Side-chain edits in a nanobody against a bacterial antibiotic biosynthesis monooxygenase

The target is a bacterial antibiotic biosynthesis monooxygenase: MVIVAGHLILKNGARDRFLAASEPAVRLARCATGCRDFAVSADLIDPNRINVYEEWETRDDLTRFRESGPDAALMDSIVEVRVREFVVADADGRG

The starting nanobody, numbered sequentially along its chain: EVQLVESGGGLVQPGGSLRLSCAASGFGFHLYTMGWFRQAPGQEREFVALIESVDGDTDYEDSAKGRFTISRDNAKNTVYLQMNSLKPEDTGVYFCAAGYIISESESNYNYWGQGTQVTVSS

Predicted structure:
């Protein structure tokens, strides 16, 4: 299982538009093979922050979903990206 | 057009040093995690080092720790790999890569250079 998690910092005033523009991608991701969870959420405290959380059954599932690339219009609102991949191991080795 | 162009490779004796450079253009360099990967003949590409876009935090594969240093200059859109105490097992083609997910996995890097050859031998 692979987790992708972290946050984005956006230009001032861009968050609501960013969230609305992200909705189609979130819907597609939640229907994609191997996607266990996919969330793009406004931060409770920082009005310019978006929190990101993804769970994928395999790295191949994640790679296949991301082959379409990022939406260039969404990238224009971003001033900082801090998103990391984690490989999750089962405690008894079943991974 | 996105371009990553590596330079600084060459032939060096064991224990020697090289400094690799990677000049980037055509994308928002400051938003990207930059990485170095290497590929020996007949082998898969392997992670060497990464440097995050925020705070400049770094990570290294185990054998590179203490010997290699990755750095970036956002004003010049350039990432560097200083390689010291080189060993024959460091031989390979070194690729510069850019991605916006912080990861040691090559599949999370969106843009790649064509590579520069590093050869460590007597």
């Amino acid at each position: 299982m692979v987790i992708v998690a972290g946050h984005l910092i956006l230009k001032n005033g861009a968050r609501d538009r960013f969230l609305a523009a992200s909705e189609p991608a979130v819907r597609l991701a939640r229907c994609a093979t191997g996607c266990r969870d996919f969330a793009v959420s406004a931060d409770l405290i920082d009005p310019n922050r978006i929190n990101v959380y993804e769970e994928w059954e395999t790295r191949d599932d994640l790679t296949r979903f991301r082959e379409s690339g990022p939406d260039a219009a969404l990238m224009d609102s971003i001033v900082e990206v801090r998103v990391r991949e984690f490989v999750v191991a089962d405690a008894d080795g079943r991974g | 057009e996105v371009q990553l162009v590596e330079s600084g490779g060459g032939l060096v004796q064991p224990g020697g040093s090289l400094r690799l450079s990677c000049a980037a253009s055509g994308f928002g360099f400051h938003l990207y995690t930059m990485g170095w990967f290497r590929q020996a003949p007949g082998q898969e590409r392997e992670f060497v080092a990464l440097i995050e876009s925020v705070d400049g935090d770094t990570d290294y594969e185990d054998s590179a720790k203490g010997r290699f240093t990755i750095s970036r200059d956002n004003a010049k859109n350039t990432v560097y790999l200083q390689m010291n105490s080189l060993k024959p097992e460091d031989t390979g083609v070194y690729f510069c890569a850019a991605g916006y997910i912080i990861s040691e996995s090559e599949s999370n890097y969106n843009y790649w250079g064509q590579g520069t050859q590093v050869t460590v031998s007597s």

All structures and binding outcomes described here are computed predictions, with no experimental measurement behind them.

The first design makes the edit I101F in the binder's CDR3 and is predicted to bind far worse than the starting sequence. I101 lies against target V4, R66 and the strand segment from V83 to E85, whereas the phenylalanine version cannot be placed on the target with confidence. No reliable new contacts are available to explain the loss.

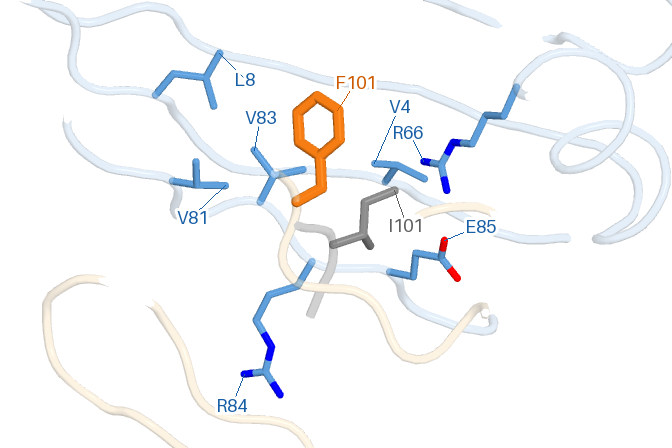
I101F near target V4, R66 and V83 to E85, with the old side chain in gray, the new one in orange and target residues in blue. Only one of the repeated predictions is pictured each time, with dashes for its possible hydrogen bonds; a bond that most other predictions lack is treated as absent in the text.

With S105E, also in CDR3, the design ranks about the same. A hydrogen bond to R59, on a target helix, becomes a salt bridge, while binder S103 loses its packing against target E85. One polar contact seems to substitute for another without net gain, and the parent sequence, the best design so far, keeps its serine.

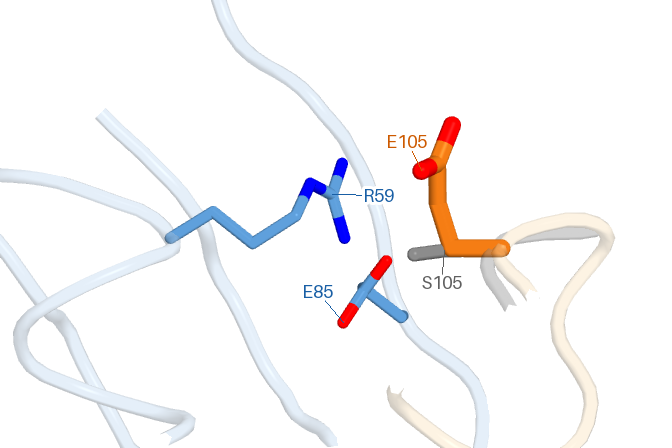
S105E with target R59 and E85.

The CDR3 edit I102L is predicted to diminish binding sharply. I102 forms backbone-to-backbone hydrogen bonds with target V83 and E85 and rests against V83 and R84. With leucine, no dependable binding arrangement emerges. The two residues are isomers, so shape probably matters: isoleucine branches next to the backbone, which favors the extended conformation used in strand pairing.

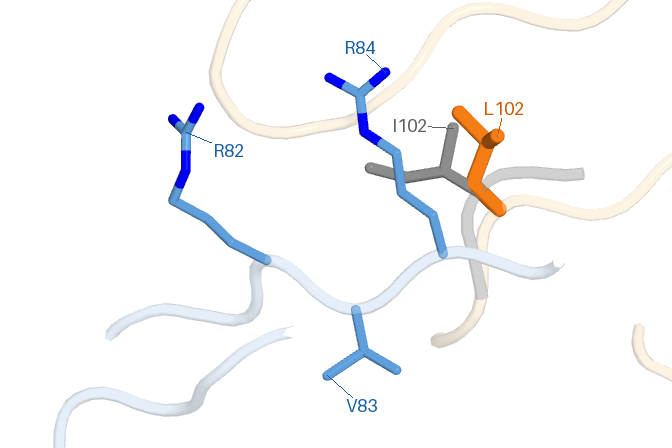
I102L beside target R82, V83 and R84.

A design carrying I101W is expected to be a weaker binder. Isoleucine's fit among target V4, R66 and V83 to E85 gives way to an uncertain placement of the binder. Tryptophan may suit this site poorly, though no contacts show how.

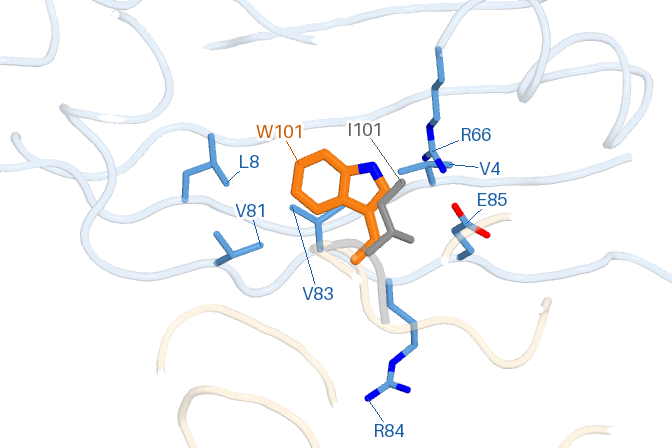
I101W among target V4, R66 and V83 to E85.

S103F, in CDR3, ranks far worse than the parent sequence. The serine touches target E85 and hydrogen-bonds to it, and after the edit no convincing complex is predicted. Phenylalanine removes the hydroxyl and puts a bulky nonpolar ring beside a carboxylate, either of which could account for the loss.

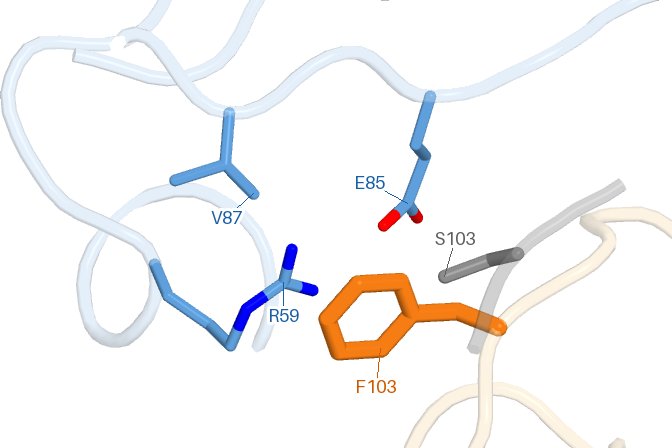
S103F with target R59, E85 and V87.

The next design, I102Y, is predicted to bind worse. Where isoleucine pairs with the target strand at V83 and E85, tyrosine leaves the binder without a well-defined position. As with leucine, the loss of a compact, beta-branched side chain is a plausible cause.

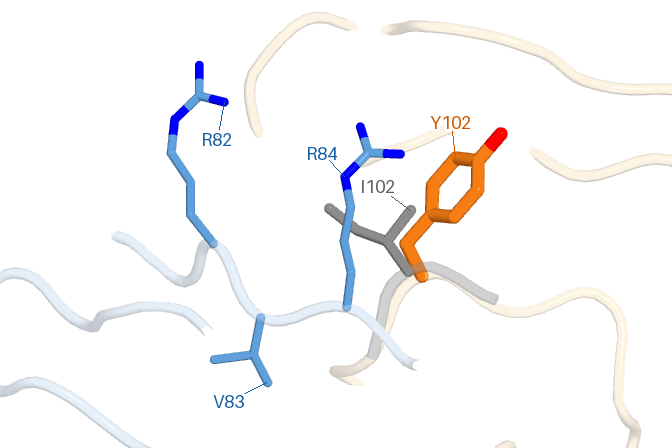
I102Y beside target R82, V83 and R84.

G28K, in CDR1, is predicted to boost binding. The glycine has no consistent contact with the target, while lysine reaches target D76 and forms a salt bridge. The gain probably comes from adding a complementary charge at a position that had no contact to lose. K28 joins the parent sequence.

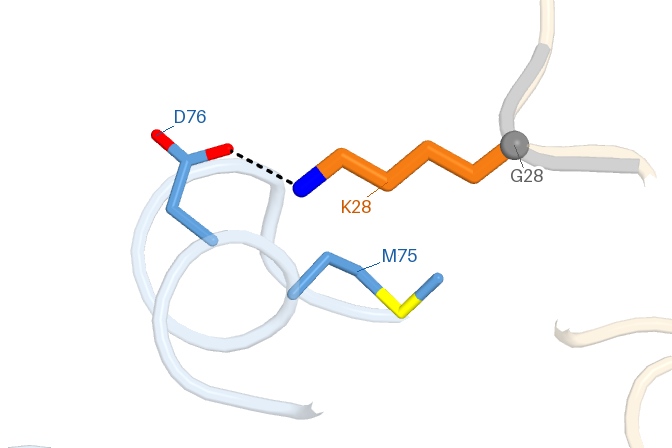
G28K with target M75 and D76.

On this new parent sequence, I102Q ranks worse. Glutamine preserves the backbone hydrogen bonds to target V83 and E85 and still lies against R84, but it no longer packs against V83. Binder I101 picks up contact with target V4, evidently too little to compensate. The result suggests that nonpolar contact with V83 matters in addition to the backbone pairing.

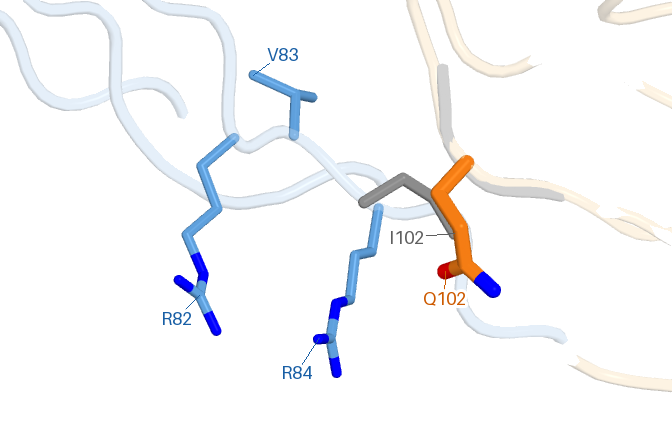
I102Q alongside target R82, V83 and R84.

With N108S in CDR3, the modelled interface improves. Asparagine hydrogen-bonds only to target E85; serine keeps that partner and also bonds to the target's helical R59 and R66. Its small hydroxyl, able both to donate and to accept, appears to fit better among these charged groups. Although binder S107 loses contact with target T63, S108 is carried forward.

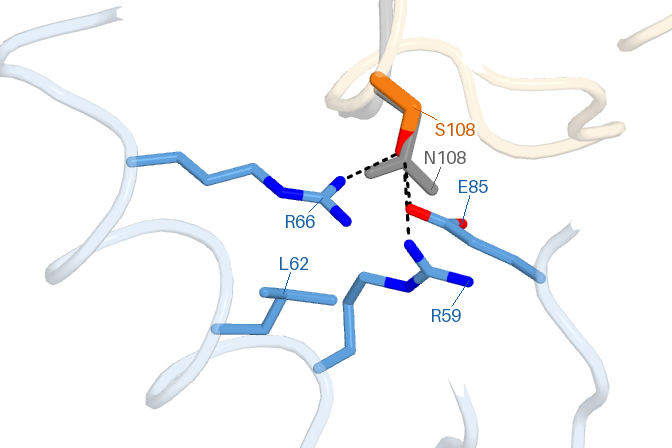
N108S among target R59, L62, R66 and E85.

The CDR2 edit V54L gives a design that is expected to be a weaker binder. Valine spans target E80 and R82, whose side chains project from the same face of a strand, whereas leucine touches only E80. The shorter residue seems to sit better between them, and it stays.

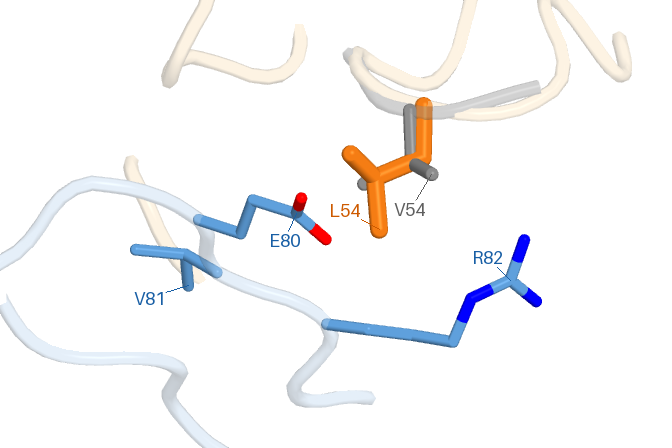
V54L with target E80, V81 and R82.

L31Y, in CDR1, makes the modelled interface deteriorate markedly. Leucine rests on target V79 and E80. Tyrosine shifts to I78 and V79, giving up E80, and binder Y100 loses its contact with target P70. That second loss suggests that accommodating the ring disturbs the fit beyond CDR1.

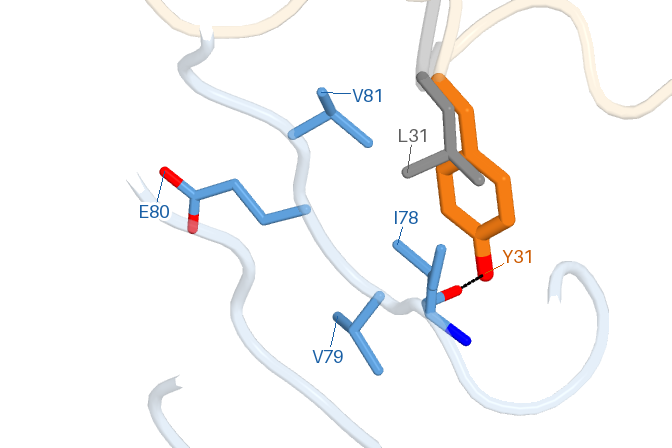
L31Y beside target I78 to V81.

I102Y, now made alongside K28 and S108, is predicted to bind far worse than the parent sequence. This time the contacts can be read: the backbone hydrogen bonds and the contact with target R84 survive, but packing against V83 disappears. Glutamine shows the same pattern, which strengthens the inference that isoleucine's fit against V83 is important.

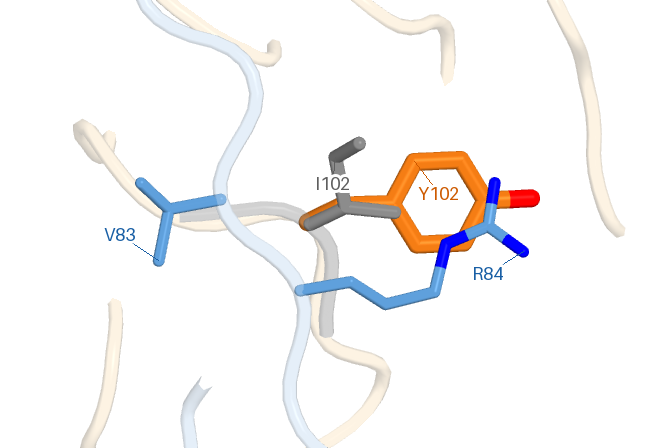
I102Y with target V83 and R84.

The design with I101Y in CDR3 is expected to be a stronger binder. In the parent sequence at this stage, I101 touches target V83, R84 and E85. Tyrosine gives up R84, keeps the others and extends to V4 and R66. Elsewhere, binder D59 gains a salt bridge to target R84, and binder Y100 parts from target P70. Y101 is carried forward.

Ring size alone cannot explain this outcome, since phenylalanine and tryptophan both rank below isoleucine. Tyrosine's hydroxyl may suit the partly charged surroundings, although no hydrogen bond is identified for it. The other rings are also tested without K28 and S108, so the sequence background may contribute.

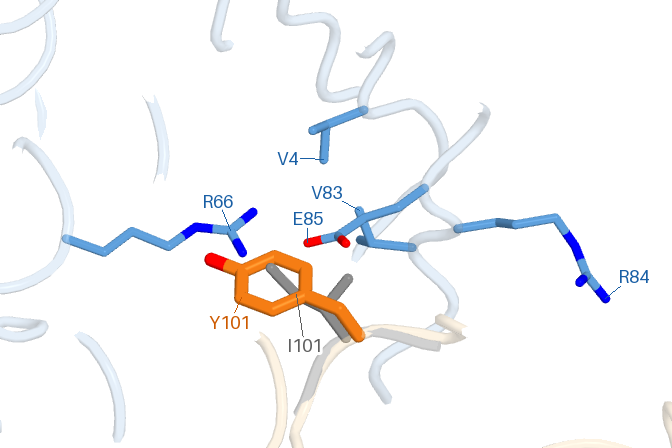
I101Y among target V4, R66 and V83 to E85.

L31F is predicted to diminish binding. Phenylalanine retains leucine's contacts with target V79 and E80 and adds M75, I78 and V81, but binder S53 loses its hydrogen bond to the V81 backbone. Both aromatic edits at this CDR1 position thus cost a contact elsewhere, which suggests that a ring displaces other parts of the binder even when it touches more of the target.

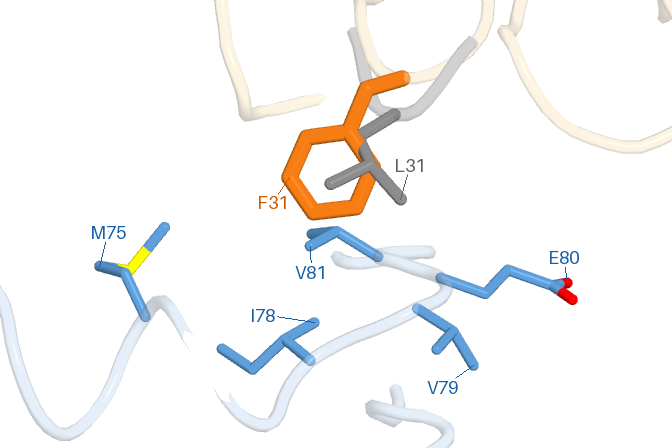
L31F with target M75 and I78 to V81.

A design with I102K ranks far worse. Isoleucine's strand pairing and packing are replaced by no trustworthy model of the complex. Lysine lacks the beta branch and would bring a positive charge near target R82 and R84, though neither explanation can be checked against new contacts.

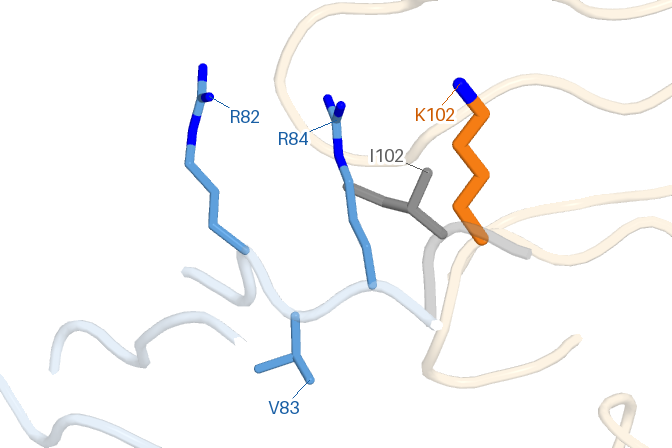
I102K near target R82, V83 and R84.

When I102Y is made next to Y101, the modelled interface deteriorates greatly. The backbone pairing again persists while packing against target V83 is lost. CDR2 also loses the hydrogen bond from S53 to target V81 and the salt bridges from D57 to target R82 and from D59 to target R84. Binder K28, meanwhile, comes close to the like charge of target K11. A poor fit at position 102 appears to spread across the interface.

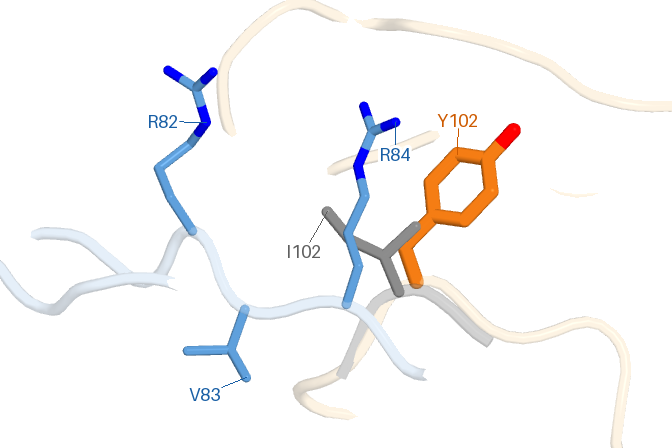
I102Y alongside target R82, V83 and R84.

The best design overall combines G28K, N108S and I101Y. It has a confidently modelled interface and is predicted to bind far better than the starting nanobody.

Its sequence is: EVQLVESGGGLVQPGGSLRLSCAASGFKFHLYTMGWFRQAPGQEREFVALIESVDGDTDYEDSAKGRFTISRDNAKNTVYLQMNSLKPEDTGVYFCAAGYYISESESSYNYWGQGTQVTVSS

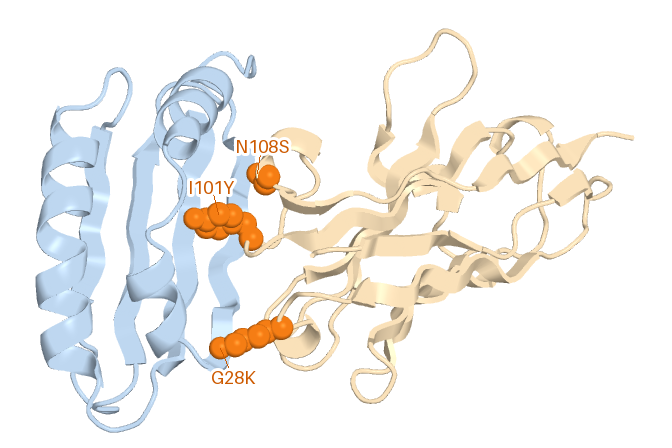
The whole final complex, with the target in pale blue, the binder in pale orange and the side chains that differ from the start as orange spheres.

The predictions favor a binder that follows the target strand from V79 to E85. At the center is binder I102, which pairs with the backbone of V83 and E85 and packs against V83 and R84; leucine, glutamine, lysine and tyrosine all rank below it. Position 101 does best with tyrosine reaching target V4 and R66, at least when K28 and S108 are present. Small hydroxyl side chains are favored at binder 103, beside target E85, and at 108, among R59, R66 and E85, while 105 accepts serine or glutamate.

Further along the strand, modest aliphatic residues are preferred at binder 31 and 54, with S53 bonding to the target backbone and Y100 resting on target M75. The acidic CDR2 residues E52, D55, D57 and D59 complement target R82 and R84, although no edit tests them. Lysine is favored over glycine at binder 28, but its salt bridge to target D76 is not among the final design's contacts. The predictions argue against replacing I102, putting aromatic rings at 31 or 103, lengthening V54, or treating phenylalanine and tryptophan as stand-ins for tyrosine at 101.